Side-chain substitutions in a minibinder against bacterial peroxiredoxin

The target was a bacterial peroxiredoxin: MAMINVGDAAPDFSLMGTDGKMHSISDYRGKAVVLFFFPKCFTGTCERQISGHAQHVAEFDALGAKIVGVSTDHSPSQKAFKKGCDPDDHILLLSDFRHQLVKLFGVNVDEGQLPNHRATFIIDSHGIVKNAHVEASPADWAGIEPELAALRAL

The starting minibinder was: GYEYIIRLRDPNGELIRVVVRSDSEVDLAYDVLEELIMFYMEYVDDLEDEDAAEKVIEQLIDILREAIREFKDVSPYVIEHLRDFLRFLQ

Folding the sequences together gives this model.
Amino acid sequence: MAMINVGDAAPDFSLMGTDGKMHSISDYRGKAVVLFFFPKCFTGTCERQISGHAQHVAEFDALGAKIVGVSTDHSPSQKAFKKGCDPDDHILLLSDFRHQLVKLFGVNVDEGQLPNHRATFIIDSHGIVKNAHVEASPADWAGIEPELAALRAL
Amino acid sequence: GYEYIIRLRDPNGELIRVVVRSDSEVDLAYDVLEELIMFYMEYVDDLEDEDAAEKVIEQLIDILREAIREFKDVSPYVIEHLRDFLRFLQ
């Protein structure tokens, strides 16, 4: 599937979160959304990605942004994983265990050891994708600064 | 449509019966897994009574093993997820 383009409406979907509740992307209208995908819980780069967002949550809040992480792991694993990298529970993780959202955003991997690419989408308060970044390697993450810059440019 | 019945006792011993219905067998298997995950998150994950939690976990393990047998030919992806949750509970 082709990746979602800048200017597209972000697909709406309902996924279970690490709080045990169902969340949809449309629930965040009125706020910008940093939607990030990570390939698999309990890996070092995924830990850095989540802890990096958690450590900067006040900066994202000041820019009017909600941070939402997505992987195909089930919610109990995501919650267990968060205890180490987000102990204060700042970052909501959504479980795409049906592989639906990764396909809708075009970040799925059909063959290989990992189910999806690491990617970040900046979605504006009206649900429109304004920035998209897909990492070339599972070990890479560009950090929070490009996300903050994209949010400031909204 | 497709139907699957889940029966288990909550930490207080009250019988809970959930009827899961779906348009396809693949969706049914995913919906069954989702119900078991939701039950774990609601009743087990934060439960301080370790003995009560273990009794519920034993039931979830048995239900997952039965579901894996029931859905073994449906989809390798959903079976992998059922097995992942079973391993998480063990």

All structures and binding outcomes here were computational predictions, and none was measured.

Under Glu34Val, the binder's predicted affinity fell sharply. Glu34, in its first helix, had rested against target Phe97 and formed a salt bridge with target Arg98. Valine is shorter and uncharged, so it could not keep that pairing, and the mutant had no reliable bound position. The starting design remained the parent sequence.

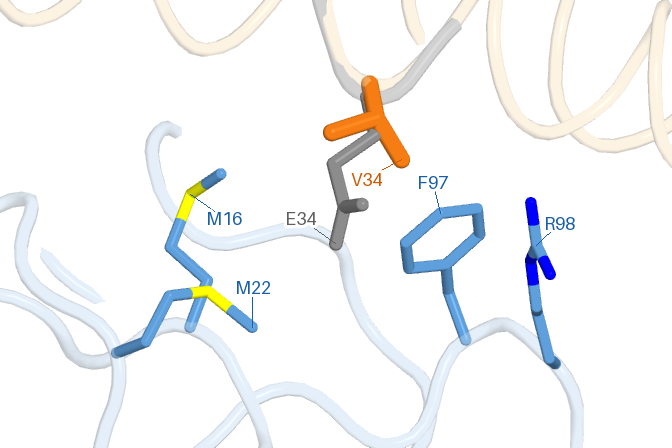
Glu34Val, with the old side chain in gray, the new one in orange, and target Met16, Met22, Phe97 and Arg98 in blue. These views use one predicted model apiece and draw its polar contacts as dashes; the description keeps to bonds found in a majority of the models.

With Phe88Ala, modelled binding was far worse. Phe88, in the binder's third helix, had covered target His74, Pro76 and Ser77. Trimming its ring to a methyl group probably left that patch bare, and no convincing complex emerged. Phe88 stayed.

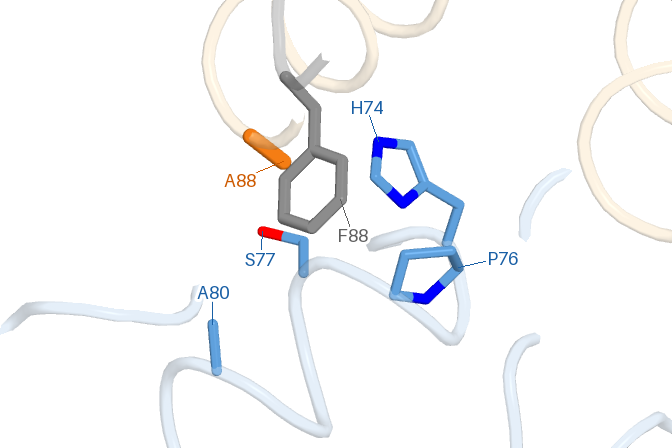
Phe88Ala beside target His74, Pro76, Ser77 and Ala80.

The Ile37Leu mutant was predicted to bind more tightly. From the first helix, isoleucine had touched target Met16 and Pro76. Leucine kept both and added His74 and Phe97, while binder Met41 gained target Ser75. Leucine branches farther from the backbone, which may have let the same volume reach more of this largely nonpolar surface. This mutant became the parent sequence.

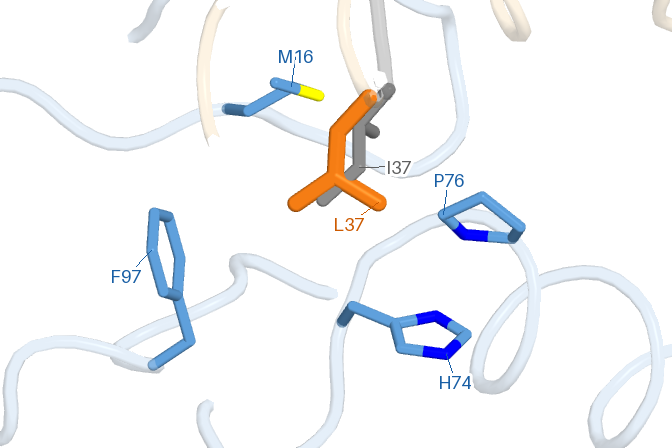
Ile37Leu among target Met16, His74, Pro76 and Phe97.

Phe88Asn appeared severely detrimental to predicted binding. A small polar amide replaced the ring lying against target His74, Pro76 and Ser77, and the binder could not be placed with confidence. Together with the alanine result, this suggested a need for a broad nonpolar side chain. The substitution was dropped.

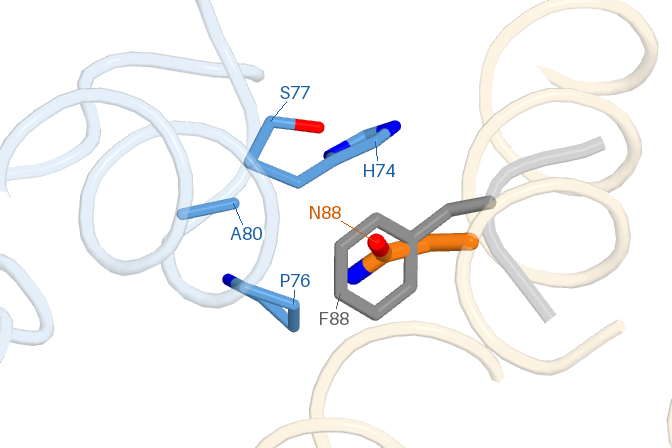
Phe88Asn beside target His74, Pro76, Ser77 and Ala80.

Under Tyr30Val/Phe85Asn, computed affinity dropped steeply. Tyr30 in the first helix had leaned on target Phe97 and Arg98, and Phe85 in the third on target His74 and Pro76. Without the two rings, no dependable binding arrangement was found. The loss could not be assigned to either substitution alone, and neither was kept.

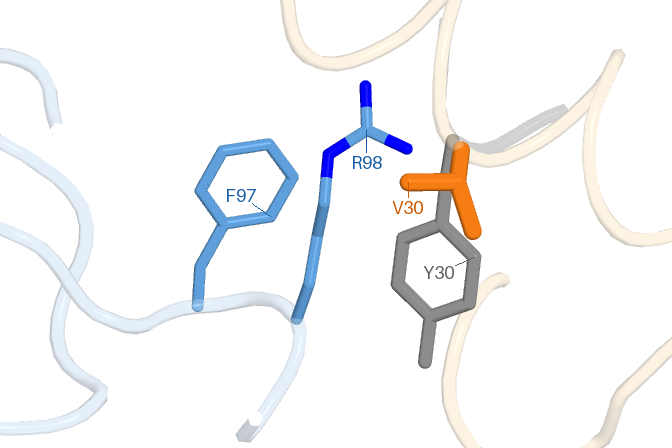
Tyr30Val, laid onto the parent's pose, near target Phe97 and Arg98.

With Met38Leu/Asp45Ala, predicted binding was better. Leu38, in the first helix, preserved methionine's contact with target Met16 using a less flexible side chain. Ala45, in a binder loop, still touched target Lys79 but gave up aspartate's salt bridge to it. Binder Met41 also reached that lysine, while binder His81 stopped resting against target Phe97. Better nonpolar packing may have outweighed the lost charge pair, though the two substitutions were not tested separately. Both entered the parent sequence.

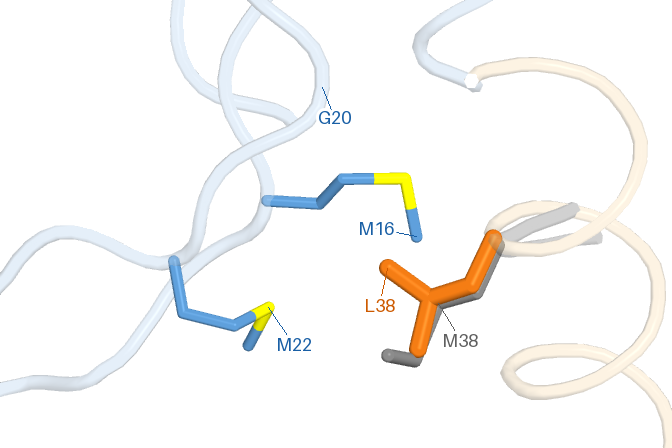
Met38Leu near target Met16, Gly20 and Met22.

The Phe85His mutant was expected to bind about as well as the parent sequence. Histidine kept the contact with target Pro76 but lost target His74, as did binder Phe88. Binder His81 may have compensated by touching target His74 and Phe97 and hydrogen bonding to the former. A more polar ring seemed tolerable, but it was not adopted.

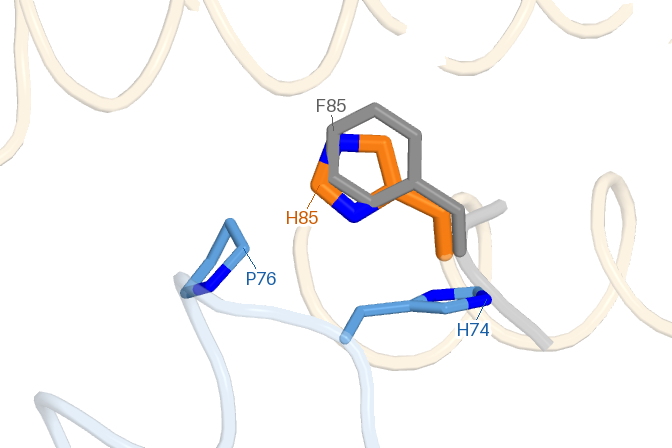
Phe85His beside target His74 and Pro76.

Asp31Ala appeared detrimental to modelled binding. Asp31, in the first helix, had formed a salt bridge with target Arg98, whereas alanine made no lasting contact. The arginine apparently benefited from this acidic partner even with binder Glu34 nearby, so Asp31 stayed.

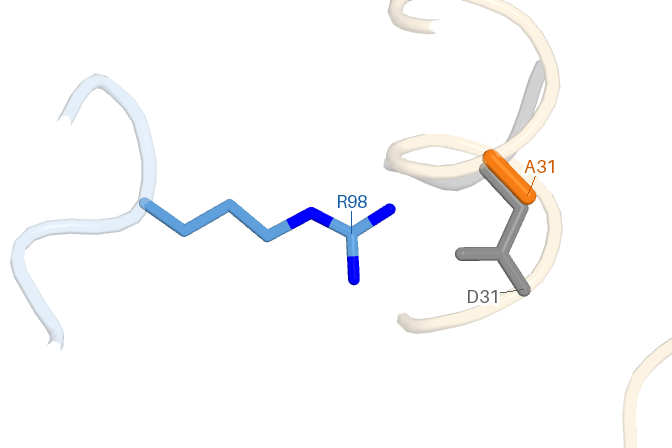
Asp31Ala near target Arg98.

Under Leu37Arg/Met41Thr, predicted affinity moved far downward. Leu37 had sat among target Met16, His74, Pro76 and Phe97, and Met41, a helical turn away, had spanned target Thr18, Gly20, Ser75, Pro76 and Lys79. The mutant gave no trustworthy complex. Burying a charge, shortening the methionine, or both could have been responsible, and the pair was discarded.

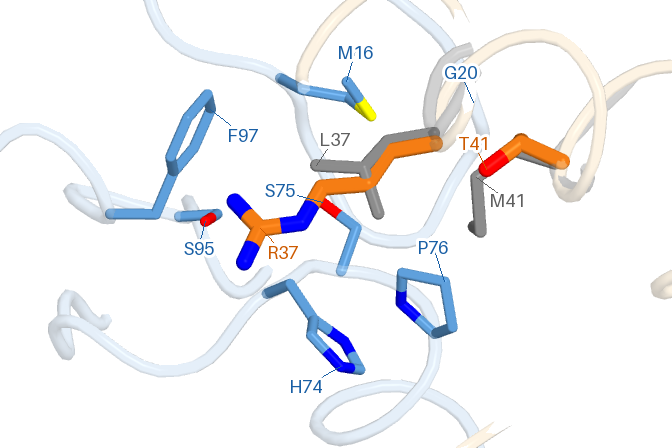
Leu37Arg/Met41Thr, laid onto the parent's pose, with target Met16, Gly20, His74, Ser75, Pro76, Ser95 and Phe97.

With Leu37Trp, computed binding was much worse. Leucine's fit between target Met16, His74, Pro76 and Phe97 gave way to an uncertain placement of the whole binder. Tryptophan is also hydrophobic, so its bulk was the likely problem. Leu37 was retained.

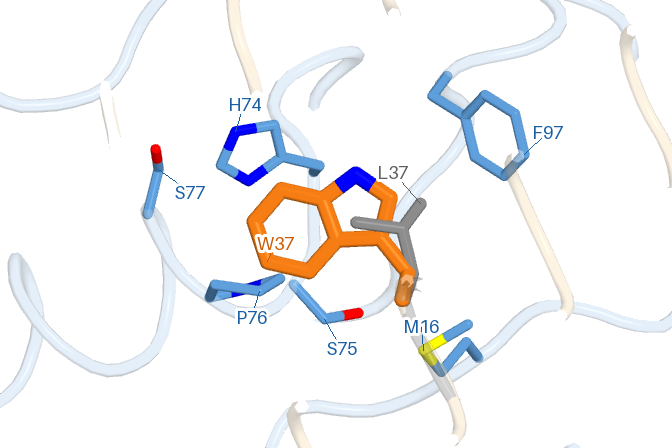
Leu37Trp, laid onto the parent's pose, with target Met16, His74, Ser75, Pro76, Ser77 and Phe97.

The Lys55Arg mutant was predicted to bind much like the parent sequence. This position lay in the binder's second helix, where neither positively charged side chain consistently reached the target. The substitution was not carried forward.

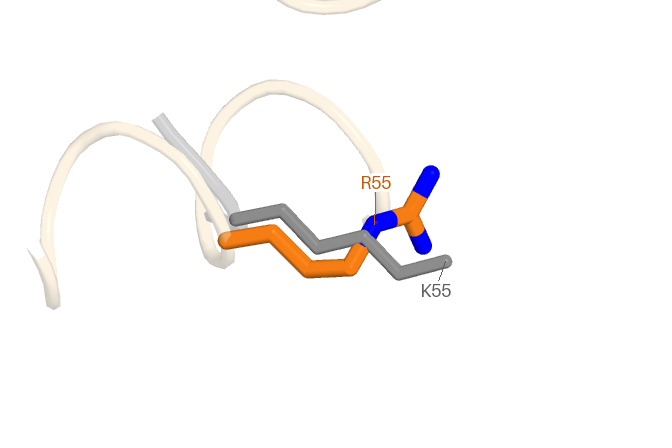
Lys55Arg, with no target residue close enough to be drawn.

Met41Asn appeared highly damaging to predicted binding. Methionine had stretched across target Thr18, Gly20, Ser75, Pro76 and Lys79, but the shorter, polar asparagine only grazed Met16, Pro76 and Lys79. Binder Leu37 also lost target Met16, and binder Ala45 and Asp46 lost their respective contact and salt bridge with target Lys79. Methionine seemed to help seat this whole stretch, and it stayed.

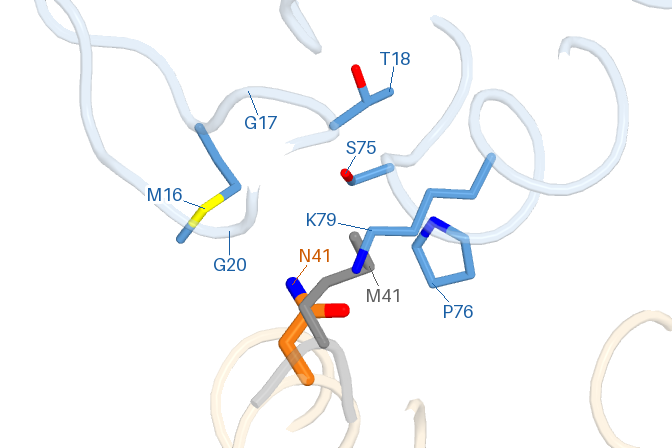
Met41Asn among target Met16, Gly17, Thr18, Gly20, Ser75, Pro76 and Lys79.

Under Leu38Val, modelled affinity moved downward. Valine still touched target Met16, but binder Leu37 no longer did, and the binder's His81 gained contact with target Phe97 and a hydrogen bond to target His99 without making up the difference. Valine is shorter than leucine or methionine and less suited to a helix, which may have disturbed local packing. Leu38 remained.

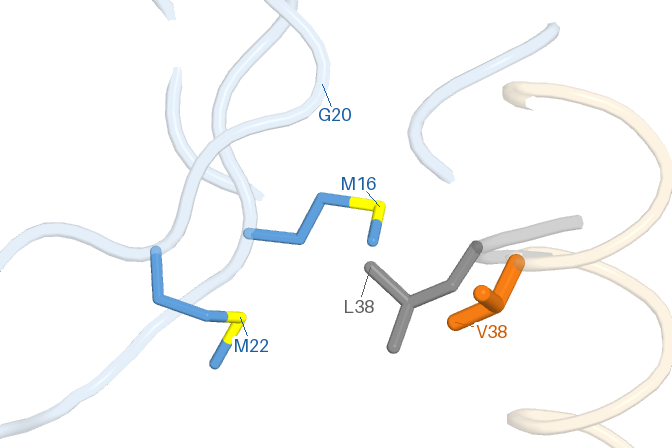
Leu38Val near target Met16, Gly20 and Met22.

With Glu34Asp, predicted binding was far worse. Aspartate kept both the contact with target Phe97 and the salt bridge to target Arg98, so the contacts did not explain the loss. Since valine had also fared badly, glutamate's length or its preference for helices may have mattered. Glu34 was kept.

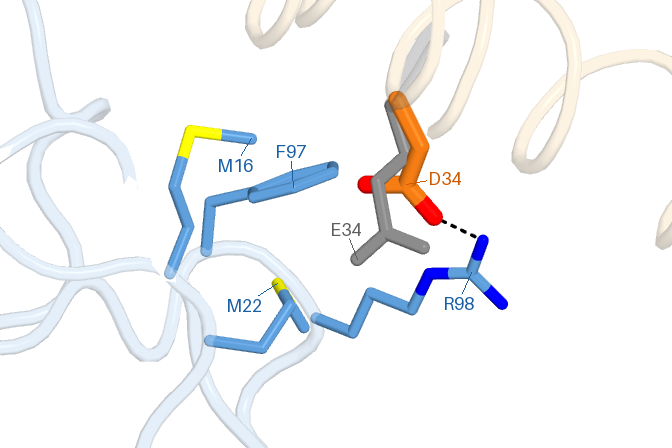
Glu34Asp near target Met16, Met22, Phe97 and Arg98.

The Tyr30Gln mutant was computed to bind about as tightly as the parent sequence. Glutamine stayed against target Arg98 but lost target Phe97, while binder Tyr77 picked up target His99. An aromatic ring seemed optional here, but the parent sequence was left unchanged.

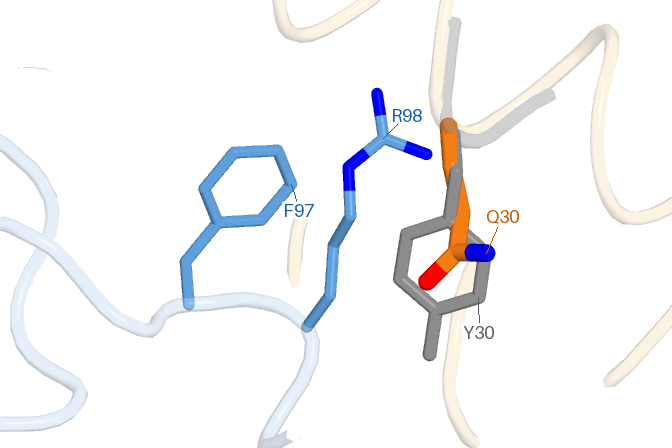
Tyr30Gln beside target Phe97 and Arg98.

His81Lys appeared beneficial to predicted binding. In the parent sequence, this third-helix histidine had hydrogen bonded to the backbone of target Phe97. Lysine bonded to target His99 instead, and its long, flexible chain may have reached that loop more comfortably. The bond alone was an incomplete explanation, since histidine had also bonded to His99 in poorer designs. The substitution was kept.

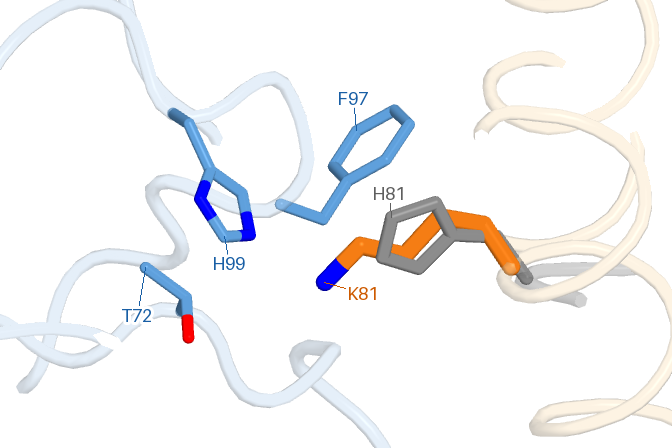
His81Lys near target Thr72, Phe97 and His99.

The best design carried Ile37Leu/Met38Leu/Asp45Ala/His81Lys, had a confidently modelled interface, and was predicted to bind far better than the starting design. Its sequence was: GYEYIIRLRDPNGELIRVVVRSDSEVDLAYDVLEELLLFYMEYVADLEDEDAAEKVIEQLIDILREAIREFKDVSPYVIEKLRDFLRFLQ

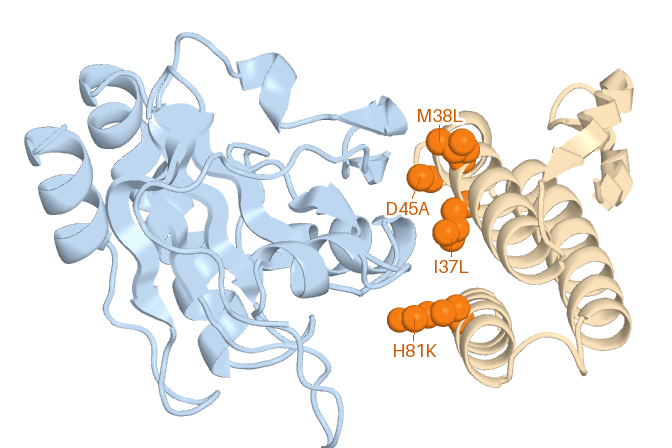
The final complex, with the target in pale blue, the binder in pale orange, and the side chains that differ from the start as orange spheres.

Overall, the predictions favored a binder that covered target Met16, His74, Pro76 and Phe97 with well-fitted nonpolar side chains. On the binder, that meant leucine at 37 and 38, a long methionine at 41 and phenylalanine at 88. Around that center, they favored Asp31 and Glu34 paired with target Arg98, and Lys81 reaching target His99. Binder positions 30, 55 and 85 tolerated glutamine, arginine and histidine respectively, and the salt bridge from position 45 was dispensable, at least alongside Leu38.

The predictions argued against small replacements for binder Phe88, a short polar residue at 41, a bulky ring at 37, valine at 38, and removing the charge at 31. At position 34, keeping the charge was not enough: they strongly preferred glutamate even over aspartate.